# Tuning an antibody Fv against a Pseudomonas LytTR-type domain protein

Our target is an HTH LytTR-type domain-containing protein from an unclassified Pseudomonas.

Target sequence: MELKRYQKKRNELGRVQLEVCDSDIFVAFWKDQNYVSAHDRDGVEWLLSADTTLRDIENADDQLVRIHHSRLIRRSCIESHRYVRPKGESNGYGVVRVGGHDYRSSRRYWTLLACKE

Starting Fv, with VH and VL each numbered sequentially: VH: QVQLVQSGAEVKKPGSSVKVSCKSSGGSIRDGIISWVRQAPGQGLDWMGGINPKLGRTAYAQKFQGRVTISADIFSNTAYMELNSLTSEDTAVYFCAREGDSPYNTGFAVWGQGTTVTVSS VL: QSALTQPPAVSGTPGQRVTISCSGSDSNMRLMDINWYQQFPGTAPKLLIYSNNKRPSVVPDRFSGSKSGTSASLAISGLQSEDEAEYYCAASDSFTSAVVFGGGTQLTVL

In silico complex, binder last:
Amino acid sequence: MELKRYQKKRNELGRVQLEVCDSDIFVAFWKDQNYVSAHDRDGVEWLLSADTTLRDIENADDQLVRIHHSRLIRRSCIESHRYVRPKGESNGYGVVRVGGHDYRSSRRYWTLLACKE
Amino acid sequence: QVQLVQSGAEVKKPGSSVKVSCKSSGGSIRDGIISWVRQAPGQGLDWMGGINPKLGRTAYAQKFQGRVTISADIFSNTAYMELNSLTSEDTAVYFCAREGDSPYNTGFAVWGQGTTVTVSS
Amino acid sequence: QSALTQPPAVSGTPGQRVTISCSGSDSNMRLMDINWYQQFPGTAPKLLIYSNNKRPSVVPDRFSGSKSGTSASLAISGLQSEDEAEYYCAASDSFTSAVVFGGGTQLTVL
């Protein structure tokens, strides 16, 4: 899927400009408030254009697995996954390691992820 | 809250120059790009140029290149626009405006009240 | 290259939804974020929409923006008489740092 990401370089006045990229260069996507962010295969974080949604990315790229209502992970790039139950808590959460980073999975999506693998 | 207050109206003769000031309050002028936008009577908005005071860098619209100078004085917290070789076609309201607080937001979130410049013989 | 085209005028009646279009010439607009401004006679413009579809907290939610390819749109739902104003789209040129405004659209509320 074609995406647009903000460049790391700035123009003459220090504005950040968009460039075209493909969704398959990214290993993880997440949404915070107003924007979708992504990590590339080198672990570099990118901000995606304001009109980007996780739903569109998920629908267009079947190699991505939803692990949280606000997080997608590239299946082929999962290094490990584990369930964590903090002491004194009755409920735990999944943790998925991708590209050297840990991503928390919600319990609902952890069950689906573990079933498929 | 950030506010931009501009200098007062000016009446100029053709061939002269005008320098309009834009003083920031409630925030440092270093916190964003300051642009200058003019509007001739009954016309649309026309970007003249801008300055990033933190980087000390300027950019100008091609139409005004060579006639406009945009500067900033961090100590007085004030941006300036100087337009040279005035003609009657330069009669307009001149606005300063500041971009938002994010490098990803290019919207002019704060505007000065405008400075009317009248060029007549 | 970076010209932004708006209709010169749009009208509507109170309660209606109106849209104002903003069209770029080619692929330049595809890689630009579009901002929208509202201007009443004798006053400075006011930021209405930034980054295509983001709204400042002080702007009512009946104002919305969208962008698709080289076309952007400002929508005003529940039109009110106080919405009668001039509306401008704007974008930063990807290569020159220049800011380009559309020609403006006068909205009339009947």
């Amino acid at each position: 899927m074609e995406l647009k990401r903000y460049q790391k370089k700035r123009n003459e006045l220090g504005r950040v400009q968009l460039e075209v990229c493909d969704s398959d260069i990214f290993v993880a996507f997440w949404k915070d408030q107003n924007y979708v962010s992504a990590h590339d295969r080198d672990g570099v974080e990118w901000l995606l254009s304001a009109d980007t949604t996780l739903r569109d990315i998920e629908n267009a790229d079947d190699q991505l697995v939803r692990i949280h209502h606000s997080r997608l992970i590239r299946r082929s790039c999962i290094e490990s996954h584990r369930y964590v139950r903090p002491k004194g808590e009755s409920n735990g959460y999944g943790v998925v390691r991708v590209g050297g980073h840990d991503y928390r999975s919600s319990r609902r999506y952890w069950t689906l992820l573990a079933c498929k693998e | 809250q950030v506010q931009l207050v501009q200098s007062g109206a000016e009446v100029k003769k053709p061939g002269s120059s005008v320098k309009v000031s834009c003083k920031s309050s409630g925030g440092s002028i270093r916190d964003g790009i300051i642009s200058w936008v003019r509007q001739a009577p009954g016309q649309g908005l026309d970007w003249m140029g801008g300055i990033n005071p933190k980087l000390g860098r300027t950019a100008y619209a091609q139409k005004f290149q060579g006639r406009v100078t945009i500067s900033a004085d961090i100590f007085s917290n004030t941006a300036y626009m100087e337009l040279n070789s005035l003609t009657s076609e330069d009669t307009a309201v001149y606005f300063c405006a500041r971009e938002g607080d994010s490098p990803y937001n290019t919207g002019f979130a704060v505007w000065g009240q405008g400075t009317t410049v009248t060029v007549s013989s | 290259q970076s010209a932004l085209t708006q209709p010169p005028a749009v009208s509507g009646t109170p309660g209606q939804r109106v849209t104002i279009s903003c069209s770029g010439s080619d692929s330049n607009m595809r890689l630009m974020d579009i901002n929208w401004y509202q201007q009443f006679p004798g006053t400075a413009p006011k930021l209405l929409i930034y980054s295509n579809n983001k709204r400042p907290s002080v702007v009512p939610d009946r104002f919305s923006g969208s962008k698709s390819g080289t076309s952007a749109s400002l929508a005003i739902s529940g039109l009110q008489s106080e919405d009668e104003a001039e509306y401008y789209c704007a974008a930063s040129d990807s290569f020159t740092s220049a800011v380009v405004f559309g020609g403006g659209t006068q909205l009339t509320v009947l």

Every structure and binding outcome here is a computer prediction, not a measurement.

## Trial 1: VH S35W and VH N52Y

With VH S35W and VH N52Y, the Fv is expected to be a much weaker binder than the starting design, our first template. VH Ser35, in CDR-H1, only grazes the target's Arg15, while VH Asn52, in CDR-H2, hydrogen-bonds to the backbone of target Leu13. The variant has no reliable docked structure. Two large rings may crowd this target loop, but we cannot tell which matters.

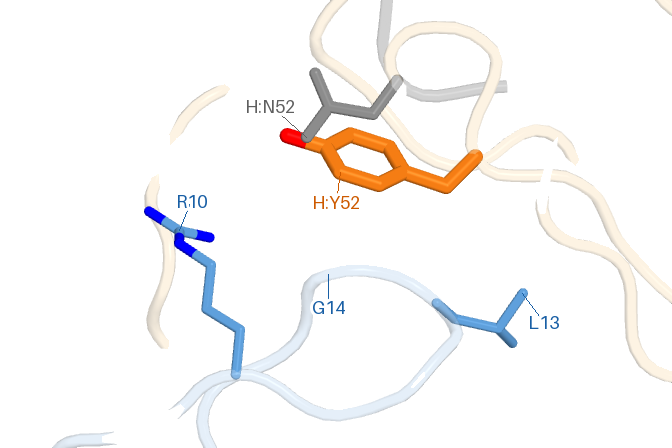
VH N52Y near target Arg10, Leu13 and Gly14, with the old side chain gray, the new one orange and target residues blue. Only one of the repeated predictions is pictured each time, with dashes for its possible hydrogen bonds; a bond that most other predictions lack is treated as absent in the text.

## Trial 2: VH E99K and VL R30T

VH E99K with VL R30T is expected to give a far weaker binder. In the template, VH Glu99 in CDR-H3 forms a salt bridge with target Arg15, and VL Arg30 in CDR-L1 forms one with target Glu2. The model cannot place the variant with confidence. Neither bridge can survive these mutations, and the lysine would plausibly repel Arg15.

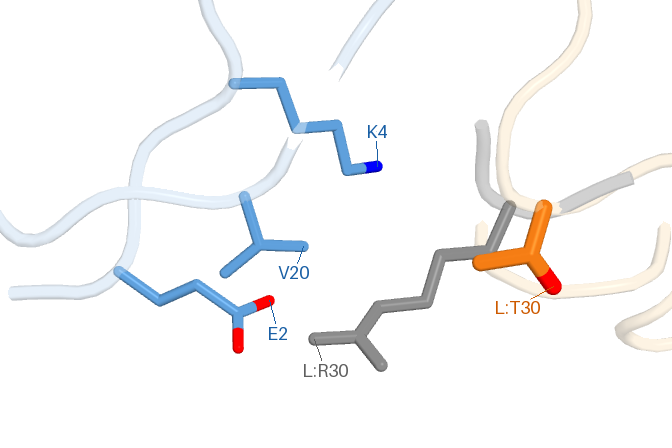
VL R30T, overlaid on the template's pose, with target Glu2, Lys4 and Val20.

## Trial 3: VL D33N and VL S97N

Introducing VL D33N and VL S97N yields what is expected to be a stronger binder. VL Asn33, in CDR-L1, keeps the aspartate's hydrogen bond to target Tyr6 without the charge. VL Asn97, in CDR-L3, does what serine did, bonding to target Asn11 and Arg15 and resting against Leu13.

These unchanged contacts don't explain the gain. Elsewhere, VL Asn53 picks up the backbone of target Ala50 and VL Lys54 meets Tyr35, while VH Arg57 loses a backbone bond to Glu12. Both mutations enter the template.

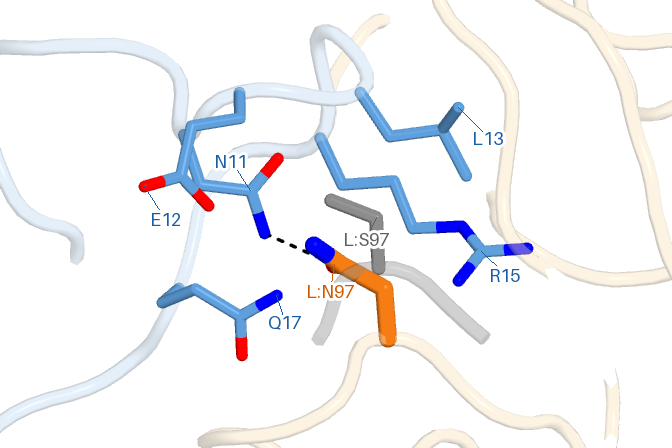
VL S97N among target Asn11, Glu12, Leu13, Arg15 and Gln17.

## Trial 4: VH Y104R and VL S51N

The variant carrying VH Y104R and VL S51N is expected to be a stronger binder. VH Tyr104, in CDR-H3, lies against target Tyr6, Val16 and Leu47. Arginine keeps the Leu47 contact, packs against Tyr35 and hydrogen-bonds to the backbone of Asp32, while its own backbone bonds to Tyr35. In CDR-L2, VL Asn51 also bonds to Tyr35, which serine hardly reaches.

Meanwhile, VH Pro103 settles against target Tyr6 and Leu47, and the VH Asp101 backbone bonds to Arg10. The pair seems to add polar anchors while proline covers the hydrophobic patch. We carry both forward.

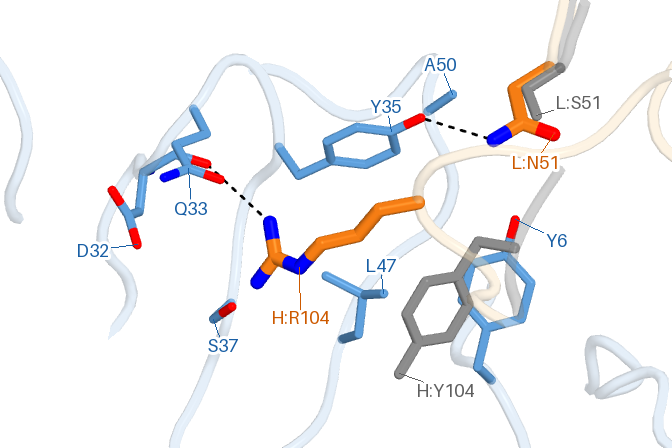
VH Y104R and VL S51N with target Tyr6, Asp32, Tyr35, Leu47 and Ala50.

## Trial 5: VH R104L and VL N97H

Combine VH R104L with VL N97H, and we expect a much weaker binder. VH Leu104 touches target Tyr6, Val16, Tyr35 and Leu47, but the hydrogen bonds to Asp32 and Tyr35 disappear. VL His97 sits against target Asn11 without asparagine's hydrogen bond to it. Packing apparently cannot replace these polar links, so the template stands.

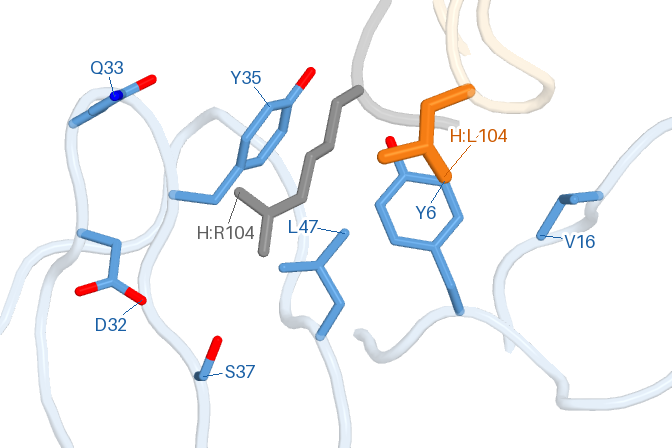
VH R104L with target Tyr6, Val16, Asp32, Tyr35 and Leu47.

## Trial 6: VH I51L and VL N51T

A weaker binder is expected from VH I51L and VL N51T. VH position 51, in CDR-H2, goes from brushing target Leu13 to having no consistent contact. VL Thr51 loses the hydrogen bond to target Tyr35, perhaps because, like serine, it is too short. That is the more visible loss, though CDR-H3 contacts shift too. We keep the template.

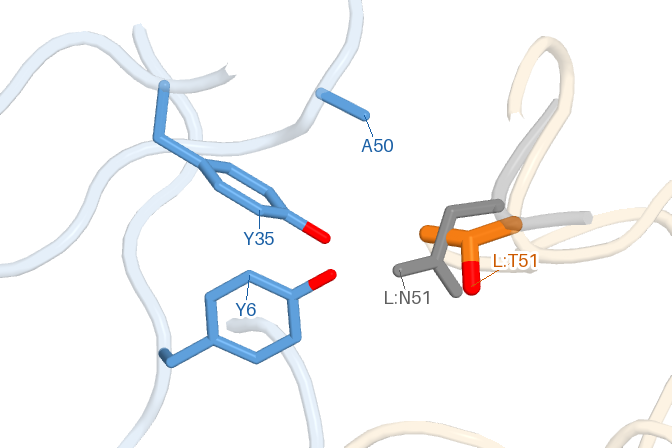
VL N51T beside target Tyr6, Tyr35 and Ala50.

## Trial 7: VH R57H and VL N97Q

After VH R57H and VL N97Q, the Fv is expected to be about as strong a binder as the template. In CDR-H2, VH His57 trades arginine's salt bridge with target Glu12 for a hydrogen bond to that residue's backbone. VL Gln97 keeps the bond to target Asn11 and adds bonds to the Glu12 and Leu13 backbone. Gains and losses may cancel, and neither mutation is adopted.

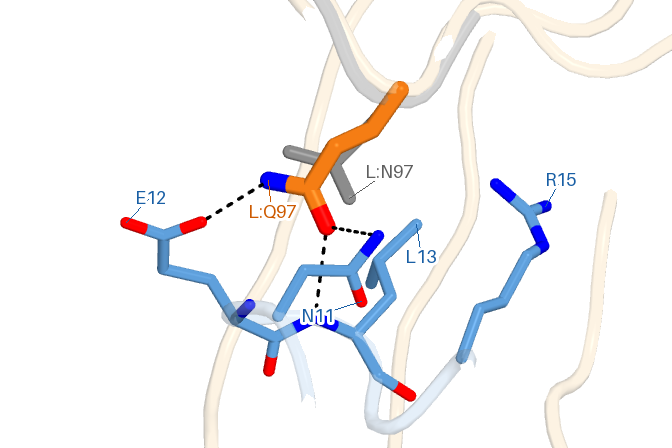
VL N97Q with target Asn11, Glu12, Leu13 and Arg15.

## Trial 8: VH L55Y and VH R104F

VH L55Y plus VH R104F is expected to make a weaker binder. Position 55, in CDR-H2, only skims the target with either side chain. VH Phe104 returns to the original tyrosine's contacts with target Tyr6, Val16 and Leu47, giving up the bonds to Asp32 and Tyr35. As with leucine, this suggests that hydrophobic contact alone serves position 104 less well. The template is unchanged.

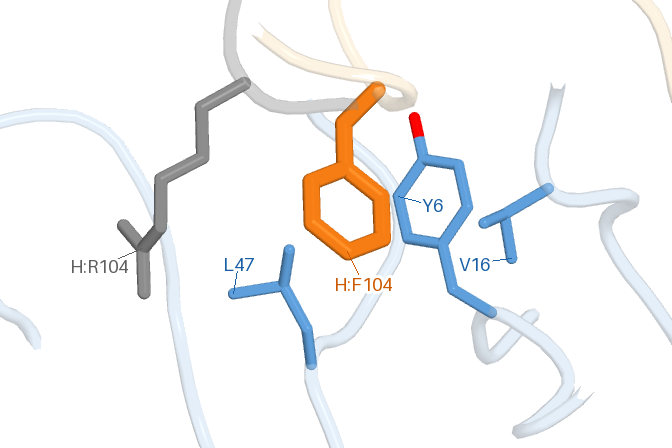
VH R104F, with the template overlaid on the new pose, near target Tyr6, Val16 and Leu47.

## Trial 9: VL N53M and VL S92Y

For VL N53M and VL S92Y, the expectation is a far weaker binder. VL Met53, in CDR-L2, replaces a hydrogen bond to the backbone of target Ala50 with simple packing. VL Tyr92, in CDR-L3, bonds to target Asn11 and presses against Arg15, which serine scarcely touches. Yet VH Asp101 loses target Arg10 and VH Pro103 loses Tyr6, so the added bulk may disturb the fit. We discard both.

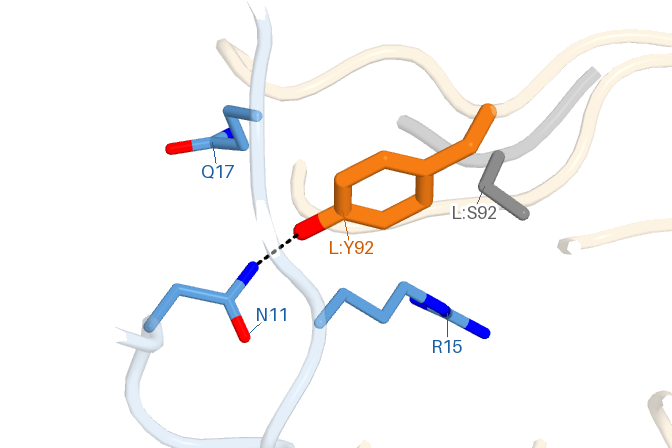
VL S92Y with target Asn11, Arg15 and Gln17.

## Trial 10: VH L55Y and VH P103E

Pairing VH L55Y with VH P103E is expected to produce a much weaker binder. VH Tyr55 again makes only glancing contact. VH Glu103 gains a salt bridge with target Arg10 but abandons proline's packing against Tyr6, Val16 and Leu47. A charge probably suits that patch poorly, and proline may also hold CDR-H3 in shape. The template stays.

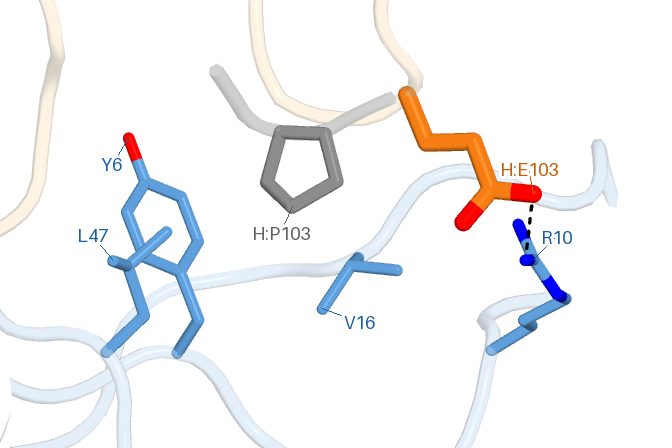
VH P103E with target Tyr6, Arg10, Val16 and Leu47.

## Trial 11: VH A59T and VL R30E

With VH A59T and VL R30E, we expect a stronger binder. VH Thr59, in CDR-H2, touches target Leu13 less than alanine does. VL Glu30 switches salt-bridge partners, from target Glu2 to Lys4. It now sits near the like-charged Glu2, but framework VL Lys67 is no longer close to the positive Lys4.

VL Asn52 also gains a hydrogen bond to target Asp51, and the VH Pro103 backbone gains one to Tyr6. Better charge matching around Lys4 may contribute, though neither mutation is tested alone. Both join the template.

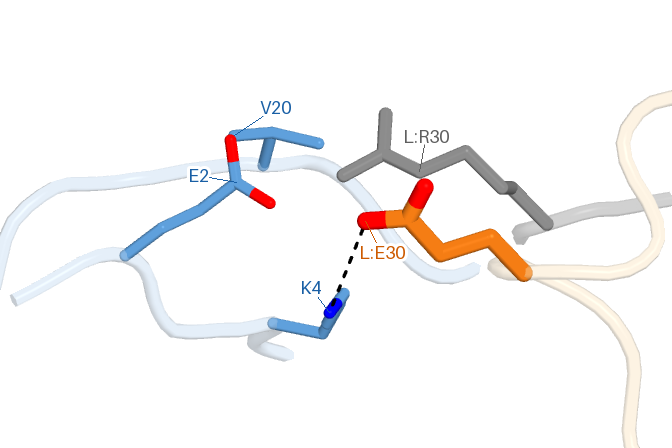
VL R30E with target Glu2, Lys4 and Val20.

## Trial 12: VH L55I and VL N51F

The Fv with VH L55I and VL N51F is expected to be a far weaker binder. No dependable complex emerges, so we reason from the template. VH Leu55 is peripheral, whereas VL Asn51 hydrogen-bonds to target Tyr35. Phenylalanine cannot make that bond and may not fit. Neither mutation is kept.

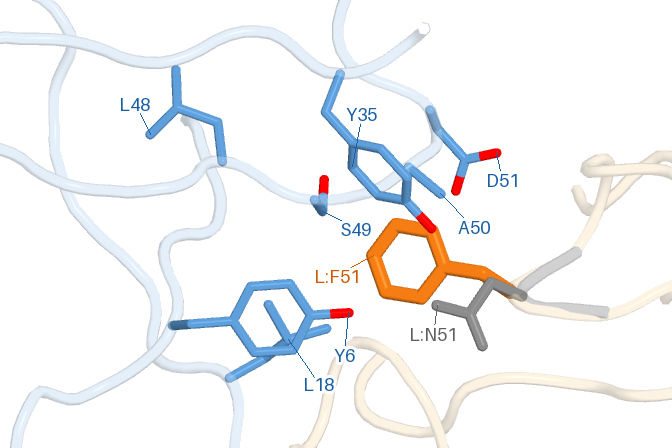
VL N51F, overlaid on the template's pose, near target Tyr6, Leu18, Tyr35, Ala50 and Asp51.

## Trial 13: VH N52H and VL N33L

VH N52H and VL N33L together are expected to give a weaker binder. VH His52 still touches target Leu13 but loses the bond to its backbone. VL Leu33 exchanges a hydrogen bond with target Tyr6 for packing against Tyr6 and Leu18. VL Asn52 and Asn53 also let go of target Asp51. Lost hydrogen bonds are again the likely cost, and the template holds.

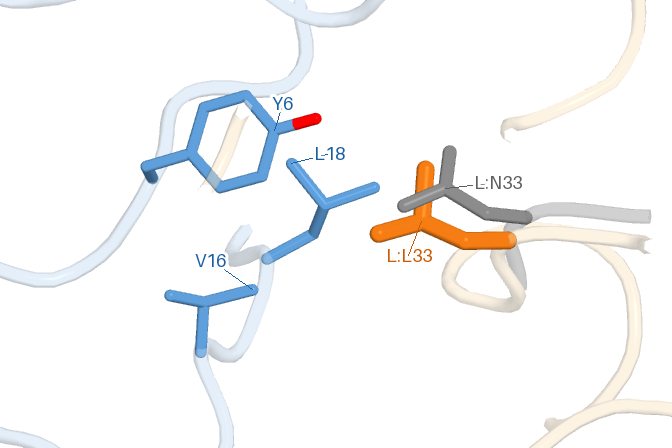
VL N33L with target Tyr6, Val16 and Leu18.

## Trial 14: VH R57H and VH E99Y

From VH R57H and VH E99Y, a much weaker binder is expected. They remove the salt bridges to target Glu12 and Arg15, respectively, and the variant's placement is uncertain. Since VH His57 is tolerated alongside VL Gln97 in trial 7, suspicion falls mainly on losing VH Glu99. We retain the template.

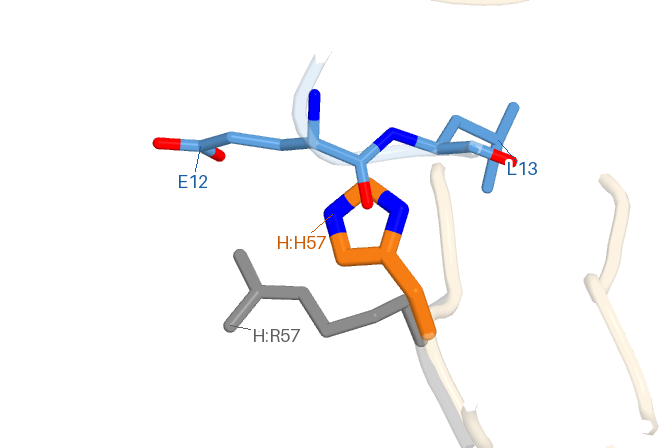
VH R57H, overlaid on the template's pose, with target Glu12 and Leu13.

## What this target wants

The best design comes from trial 11 and carries VH A59T and Y104R, with VL R30E, D33N, S51N and S97N. It has a confidently modelled interface and is expected to be a much stronger binder than the starting Fv.

Final sequence: VH: QVQLVQSGAEVKKPGSSVKVSCKSSGGSIRDGIISWVRQAPGQGLDWMGGINPKLGRTTYAQKFQGRVTISADIFSNTAYMELNSLTSEDTAVYFCAREGDSPRNTGFAVWGQGTTVTVSS VL: QSALTQPPAVSGTPGQRVTISCSGSDSNMELMNINWYQQFPGTAPKLLIYNNNKRPSVVPDRFSGSKSGTSASLAISGLQSEDEAEYYCAASDSFTNAVVFGGGTQLTVL

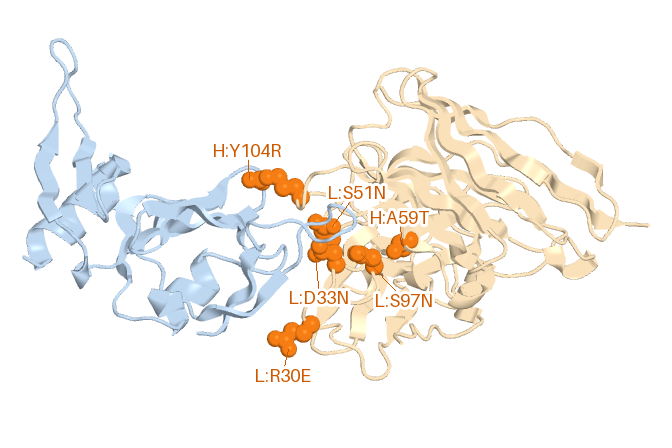
The final complex, with the target pale blue, the Fv pale orange and side chains that differ from the start as orange spheres.

Because mutations come in pairs, preferences at single positions are inferences. Along the target loop from Arg10 to Gln17, the predictions favor an acid at VH 99 facing Arg15, asparagine at VH 52 for the Leu13 backbone, and asparagine or glutamine at VL 97 for Asn11.

Around target Tyr6 and Tyr35, they favor proline at VH 103 for packing, arginine at VH 104 reaching the Asp32 backbone, and asparagines at VL 33 and VL 51 for hydrogen bonds to the tyrosines. At the edges, they favor glutamate at VL 30 facing target Lys4, and polar CDR-L2 residues near Ala50 and Asp51.

The predictions argue against removing the acid at VH 99, putting a charge at VH 103, adding large rings at VH 35, VH 52, VL 51 or VL 92, and trading hydrogen bonds for hydrophobic contact alone.